Interviewer: The target is immunity protein 21 of a polymorphic toxin system.

Target sequence: MTDRQAPQWLDALGRCGLEVTGEAAPDGPPVNAAIHAVSGFEVEPVATVPAAAPGAADELDEAWHRHASQASLYGENGEFLILPPVPGGSAIGWVRVKDPVGKNLPSRISGVTGSPEFVAVSVDGHHLCAASVEESDYWVVVHEF

Starting minibinder: PSIAEIIEAIGERGPTREDAYDLGYELFAEGVSEEEAKEILREYFSELQVEYIVDKLAERLRR

In silico complex, binder last:
């Protein structure tokens, strides 16, 4: 399969170091439910990181990966679903990926997109772990569907 | 508040989640399409906030 005509979201995921193992997973939660779970007005984060603090990117990376493990994000094969962190990603929907790098995912995404913001869910669709960008903080948000 | 007033407040103190709602509401009240509203909102808010606000407002304002 050639990548010459690959969609921009696919290229972005590859540049983040993610290995795409499948497209639009049928078992993911409704995309709008995931967006509301992360960005709704009443959301309470499990971690906050002051964005202006020295080492904020490293602290967000550590917090996100800790909560991803604790929330059972990863399947037996290390797979999870990600909403492509690009404009229009919500219309694309869930993409099945592995992260063979295994660390610093928020920072790797930020290096590609300009923002560490992203939404991930377990392949069974039950466990969400996200990083979001707020007024003065990064948030880590978890949610169970 | 008007669109200009909301944008001025964002510039003075930084954006809040409520600003995303207020700005989105005024844009839809002016007849701006969903996609145009998303592009405008992206100048001030994160992609997830934009998607949340547009989804929340589009259903209400079409009723």
């Amino acid at each position: 399969m050639t990548d010459r005509q690959a969609p921009q979201w696919l290229d972005a995921l590859g540049r983040c170091g993610l290995e795409v193992t499948g497209e639009a997973a049928p078992d993911g939660p409704p995309v709008n439910a995931a967006i509301h779970a992360v960005s709704g007005f009443e959301v309470e984060p499990v971690a906050t990181v002051p964005a202006a603090a020295p080492g904020a990117a490293d602290e967000l990376d550590e917090a996100w990966h800790r909560h991803a493990s604790q929330a059972s994000l990863y399947g037996e094969n290390g797979e999870f679903l990600i909403l492509p962190p690009v404009p229009g990603g919500s219309a694309i929907g869930w993409v099945r990926v592995k992260d063979p790098v295994g660390k610093n995912l928020p920072s790797r995404i930020s290096g590609v997109t300009g923002s560490p913001e992203f939404v991930a869910v377990s392949v069974d669709g039950h466990h969400l772990c996200a990083a979001s960008v707020e007024e003065s903080d990064y948030w880590v948000v978890v949610h169970e569907f | 508040p008007s669109i200009a007033e909301i944008i001025e407040a964002i510039g003075e103190r930084g954006p809040t989640r409520e600003d995303a709602y207020d700005l989105g509401y005024e844009l839809f009240a002016e007849g701006v399409s969903e996609e145009e509203a998303k592009e405008i909102l992206r100048e001030y808010f994160s992609e997830l906030q934009v998607e949340y606000i547009v989804d929340k407002l589009a259903e209400r304002l079409r009723r």

Every structure and binding effect here is computed rather than measured.

Is I53K a gain-of-affinity replacement in the binder?

Designer: No, it reduces predicted affinity. Binder Ile53, in helix 4, rests against target Phe41, and with lysine no reliable complex emerges. A charge probably suits that aromatic surface poorly. The starting binder remains the template, the best design so far.

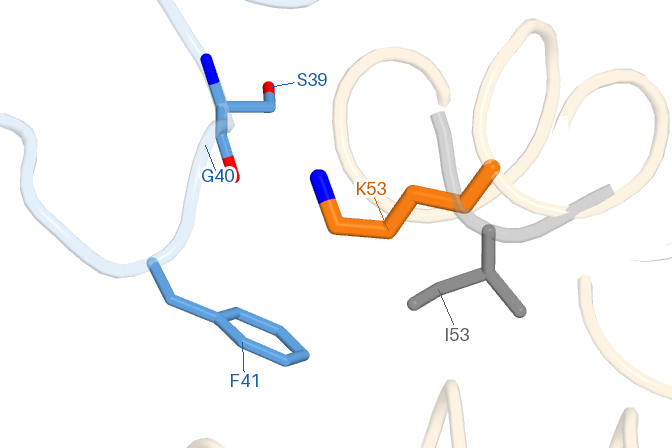
I53K overlaid on the template near target Ser39, Gly40 and Phe41, with the old side chain gray, the new orange and target residues blue. Each close-up shows one of several predicted models, with close polar atoms joined by dashes; the text counts only contacts that most of the models share.

Interviewer: Would P15Q+R42T+D55L disrupt binding?

Designer: Yes, predicted binding weakens, and the pose becomes uncertain. In the template, loop residue Pro15 grazes target Glu135, Arg42 in helix 3 meets target Pro87, and Asp55 in helix 4 hydrogen-bonds to target His36. Any of the replacements could be responsible.

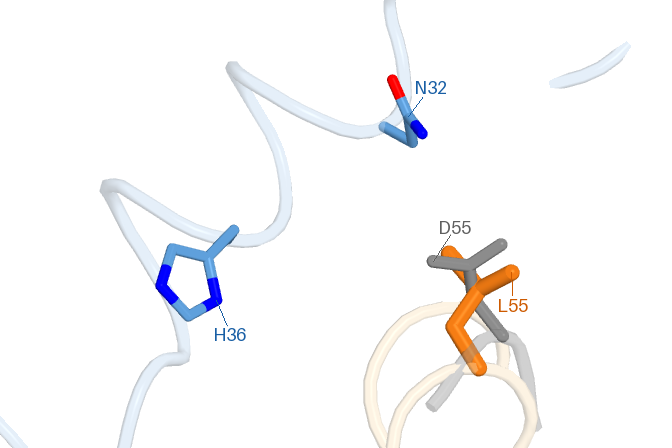
D55L beside target Asn32 and His36.

Interviewer: What would you expect R17P+L48R+E51Y to do to binding?

Designer: I would expect it to weaken. Binder Arg17, in helix 2, forms a salt bridge with target Glu134. In helix 4, Leu48 lies against target Glu117 and Val119, and Glu51 hydrogen-bonds to target Ser90. All this chemistry changes together, and no dependable pose remains.

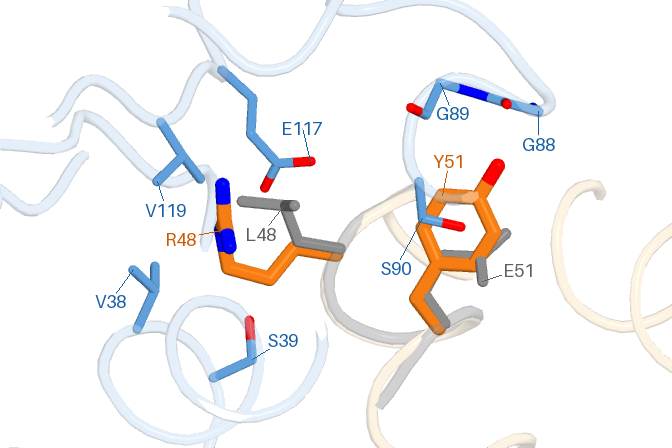
L48R+E51Y overlaid on the template near target Ser90, Glu117 and Val119.

Interviewer: Following Y52L, how does the binder compare with the template?

Designer: It is predicted to bind worse. Binder Tyr52, in helix 4, spans target His36, Ser39, Gly40 and Phe41. The leucine design cannot be placed reliably, suggesting that this patch needs the broad ring or its hydroxyl.

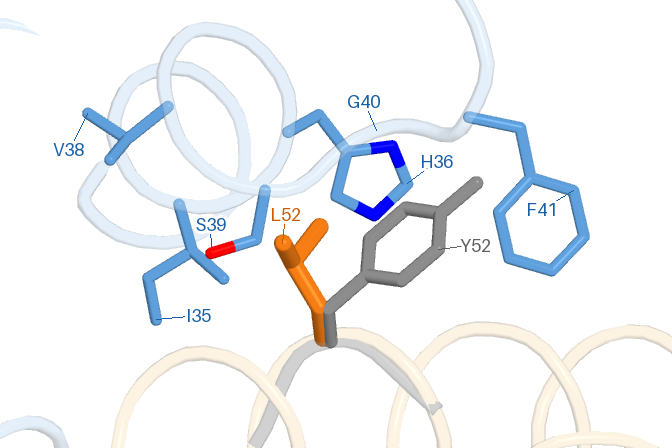
Y52L overlaid on the template near target His36, Ser39, Gly40 and Phe41.

Interviewer: Is L48E a gain or a loss?

Designer: A predicted loss, with no convincing pose. Replacing binder Leu48 would put a carboxylate beside target Glu117 and nonpolar Val119, plausibly a poor match for both.

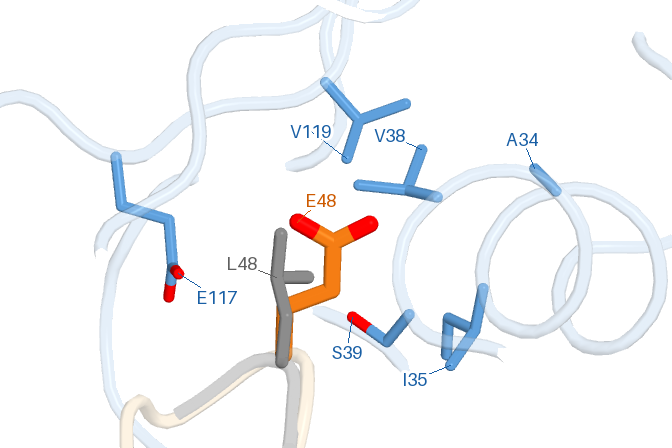
L48E overlaid on the template near target Glu117 and Val119.

Interviewer: Does R17K+E47L+D55I raise affinity?

Designer: Yes, predicted affinity improves greatly, and this becomes the template. Binder Lys17 keeps arginine's salt bridge to target Glu134 and its hydrogen bonds to the target backbone at Ser39 and Gly40. In helix 4, Leu47 settles against target Pro85 and Val86, on a loop that glutamate only skims, and its backbone bonds to target Glu117. Binder Ile55 trades the bond to target His36 for packing against Asn32 and Ile35. Added nonpolar contact may explain the gain, but no single replacement can take the credit.

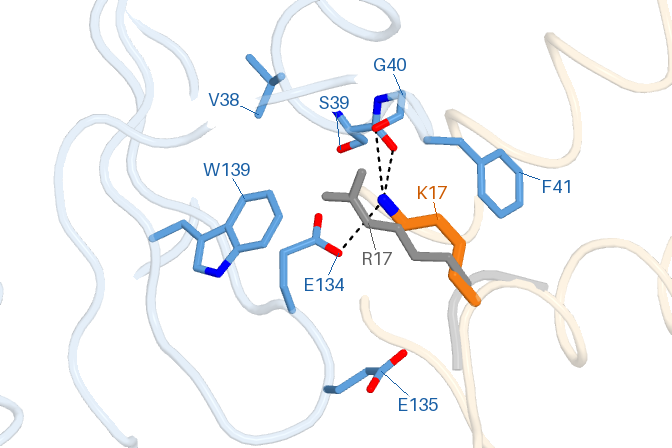
R17K beside target Ser39, Gly40, Phe41 and Glu134.

Interviewer: Would K17Y+L48S+E51H disrupt binding?

Designer: Yes, severely in the prediction, leaving no trustworthy pose. The binder gives up the charge that pairs with target Glu134, the leucine against target Val119 and the carboxylate bonded to target Ser90. Their separate costs are unknown.

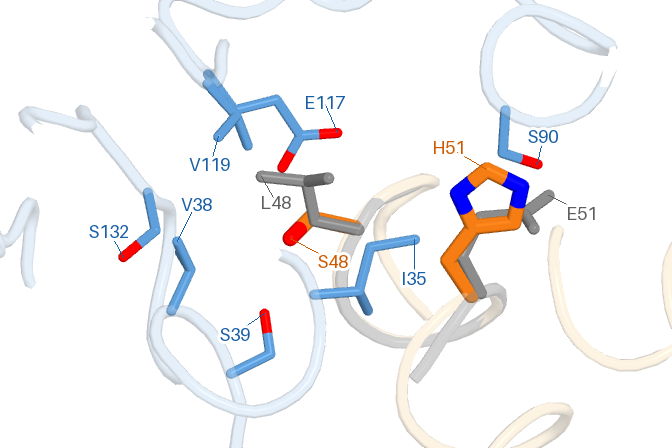
L48S+E51H overlaid on the template near target Ile35, Ser90 and Val119.

Interviewer: What should E18Q do to binding strength?

Designer: It is predicted to strengthen it, and this design becomes the template. Binder Glu18, in helix 2, touches target Phe41 but sits near the negative Glu135. Glutamine only brushes that ring, so the benefit probably comes from relieving charge repulsion.

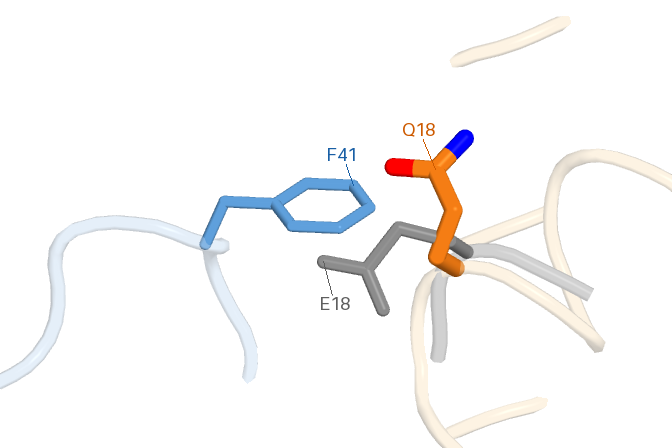
E18Q beside target Phe41.

Interviewer: After L47G, how does the binder compare with the template?

Designer: Its modelled binding is far worse. Glycine keeps the backbone bond to target Glu117 but loses leucine's packing against Val86 and Pro87. Binder Tyr21 also loses contact with target Phe41. The side chain seems to matter, and glycine may loosen the helix too.

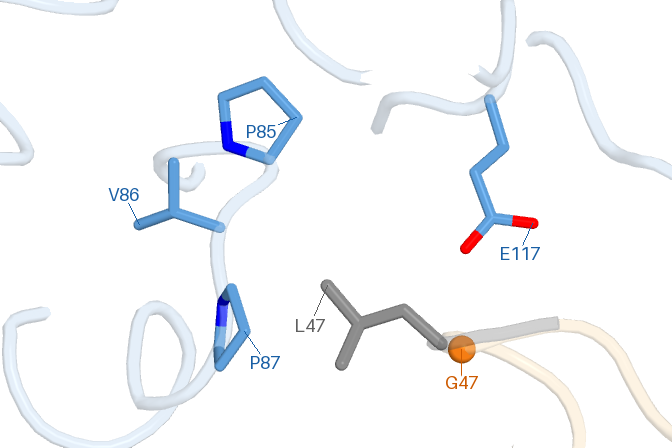
L47G beside target Pro85, Val86, Pro87 and Glu117.

Interviewer: Is S46Q+L48F+E51R a gain or a loss?

Designer: A large predicted loss, with the placement unresolved. In the template, loop residue Ser46 bonds to target Glu117, Leu48 fits against target Val38 and Val119, and Glu51 bonds to target Ser90. Every replacement is bulkier, so crowding is plausible, though a charge also reverses.

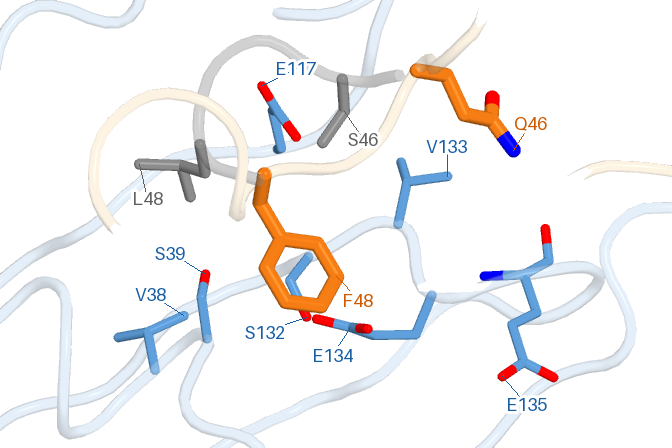
S46Q+L48F overlaid on the template near target Val38, Glu117 and Val133.

Interviewer: Is K17F a gain-of-affinity replacement?

Designer: No, computed affinity falls sharply, and no reliable complex forms. Phenylalanine can supply neither lysine's salt bridge to target Glu134 nor its bond to the target Ser39 backbone. Having target Phe41 nearby apparently does not compensate.

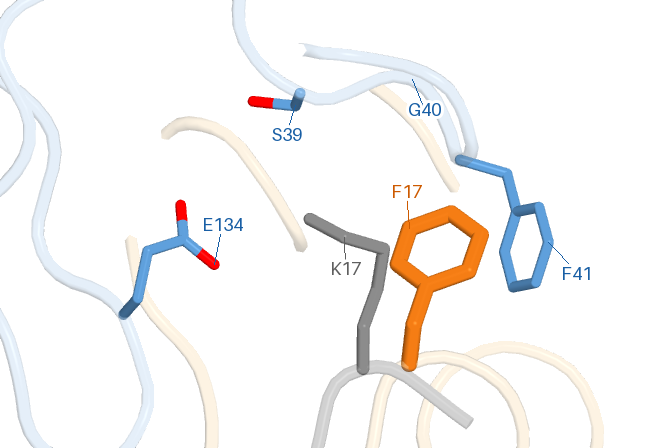
K17F beside target Ser39, Gly40, Phe41 and Glu134.

Interviewer: Would S46Q alone disrupt binding?

Designer: Yes, predicted binding is badly disrupted, without a credible pose. Glutamine can form hydrogen bonds too, so binder Ser46 probably suits its place beside target Glu117 by being small as well as polar.

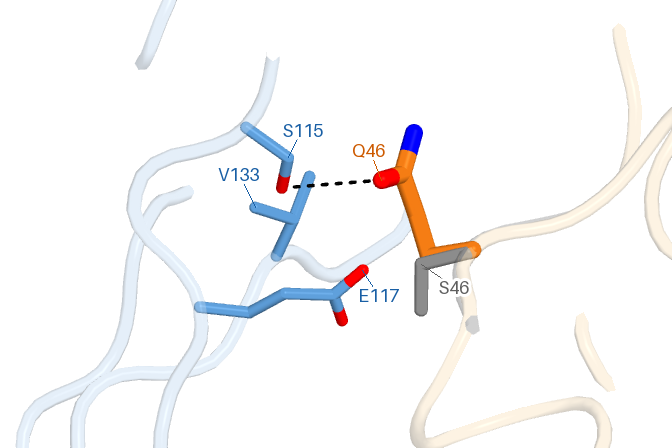
S46Q beside target Ser115, Glu117 and Val133.

Interviewer: What do you expect from Q49I?

Designer: Stronger predicted binding, making this the template. Like glutamine, isoleucine at this helix 4 position only grazes target Val133 and Glu134, and it also skims Ser39. Elsewhere, binder Ser46 gains a bond to the target Val133 backbone and binder Glu51 regains target Ile35, while binder Leu47 loses target Pro87. The benefit may be indirect.

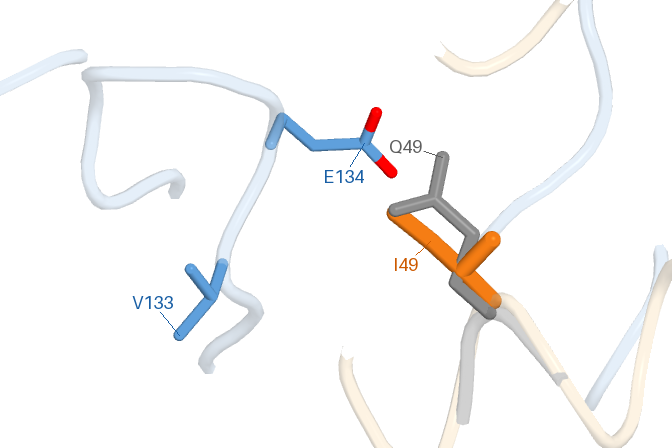
Q49I beside target Val133 and Glu134.

Interviewer: Following S46I+I55T+E59H, how does the binder compare?

Designer: It is predicted to bind far worse, with no settled pose. It loses the serine hydroxyl bonded to target Glu117 and Val133, becomes more polar opposite target Ile35, and changes a helix 4 residue that grazes target His36. S46Q makes the serine a suspect, but this design does not isolate it.

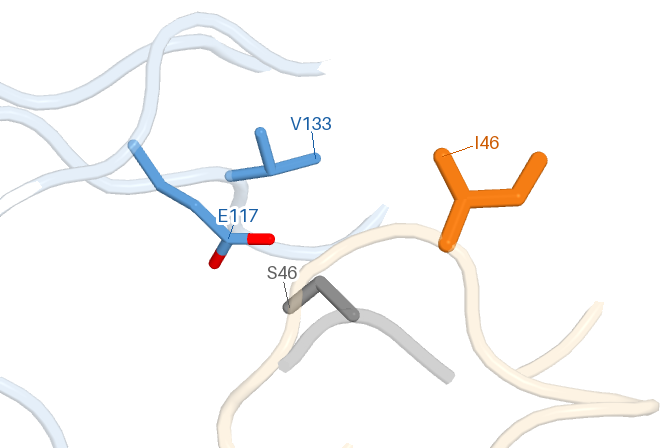
S46I overlaid on the template near target Glu117 and Val133.

Interviewer: Would you call K56Y a gain or a loss?

Designer: A computed loss. Binder Lys56, in helix 4, lies along target Phe41, whereas tyrosine merely brushes target His36. Binder Ile53 picks up contact with target Phe41, apparently without making up the difference.

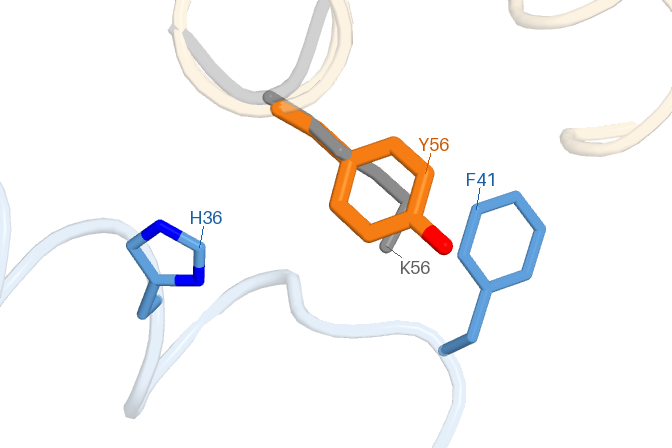
K56Y beside target His36 and Phe41.

Interviewer: Does R60E increase affinity?

Designer: Yes, predicted affinity improves, and this becomes the template. Neither residue at this helix 4 position has a lasting contact with the target, although binder Ile53 now meets target Phe41. That also happens with K56Y, so the contacts do not explain the gain.

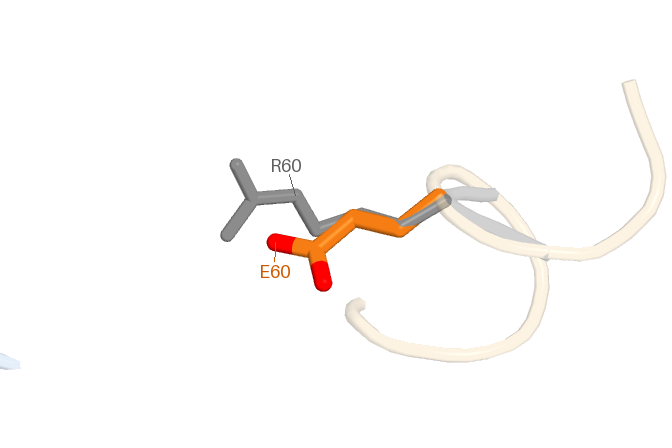
R60E, with no target residue close enough to draw.

Interviewer: Would I55K disrupt binding?

Designer: Yes, modelled binding weakens. Lysine still reaches target Asn32 but loses isoleucine's contact with target Ile35. Binder Tyr21 also leaves target Phe41, and binder Glu59 loses a hydrogen bond to target His36. Isoleucine's nonpolar shape seems the better fit.

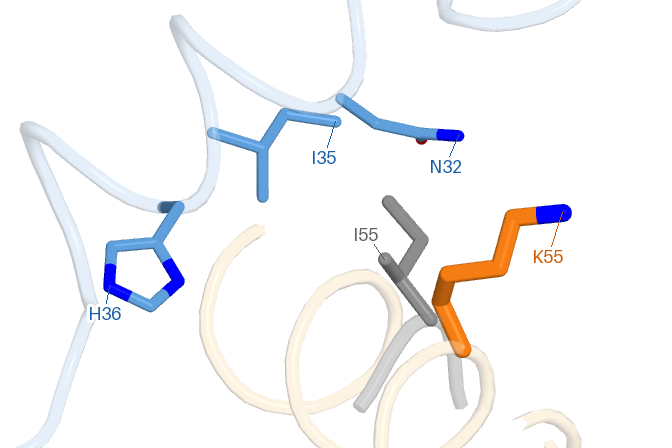
I55K beside target Asn32, Ile35 and His36.

Interviewer: What would Q18Y+E51S+K56M do to binding?

Designer: The prediction is that it weakens. Binder Tyr18 gains packing against target Phe41, but binder Tyr21 loses it, and Met56 meets target His36 instead of that ring. Binder Ser51 keeps contact with target Ile35 without glutamate's bond to Ser90. Together, the losses may outweigh the new contacts.

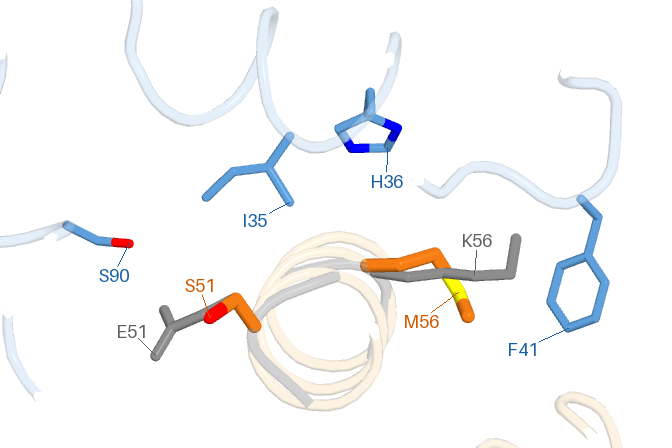
E51S+K56M beside target Ile35, His36, Phe41 and Ser90.

Interviewer: With Y21I, how does the binder compare with the template?

Designer: It is predicted to bind far worse. Isoleucine in helix 2 still touches target Phe41, as tyrosine does, but binder Ile53 and Lys56 both lose that contact. The tyrosine may organize the packing around the ring.

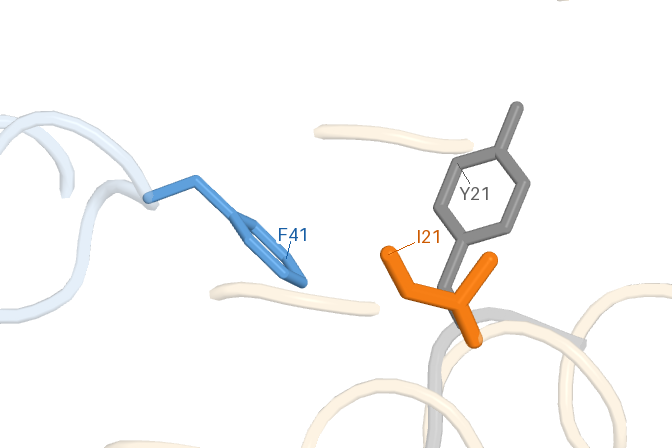
Y21I beside target Phe41.

Interviewer: Which design is best overall?

Designer: The one carrying R17K+E18Q+E47L+Q49I+D55I+R60E, which has a confidently modelled interface and is predicted to bind far better than the start.

Its sequence: PSIAEIIEAIGERGPTKQDAYDLGYELFAEGVSEEEAKEILREYFSLLIVEYIVIKLAEELRR

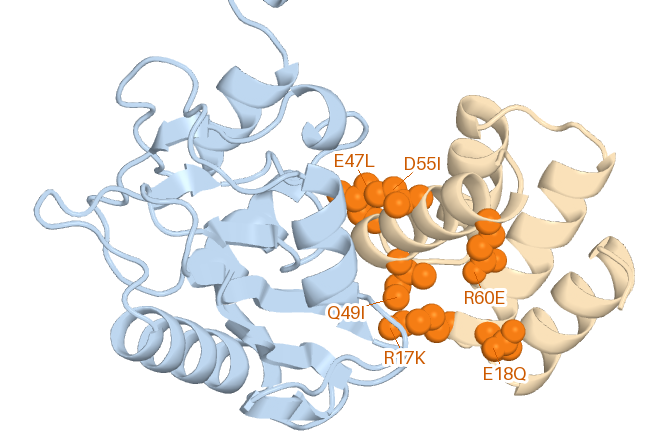
The final complex, with the target pale blue, the binder pale orange and side chains that differ from the start as orange spheres.

Interviewer: What does this target want from a binder?

Designer: The predictions favor surrounding target Phe41 with binder Tyr21, Tyr52, Ile53 and Lys56. They also favor nonpolar side chains along helix 4: Leu47 against target Pro85 and Val86, Leu48 against target Val119, and Ile55 against target Ile35.

The favored polar anchors are a positive residue at binder position 17, pairing with target Glu134, and a small serine at 46, bonding to the target Val133 backbone. The binder backbone at 47 and 48 holds target Glu117. Binder Glu51 and Glu59 bond to target Ser90 and His36, though neither is changed alone. Binder Ile49 and Glu60 are favored for less certain reasons.

The predictions argue against a negative charge at binder position 18 or 48, lysine at 53 or 55, bulk at 46, glycine at 47, an aromatic ring at 17 or 56, and swapping the tyrosine at 21 or 52 for a smaller aliphatic side chain.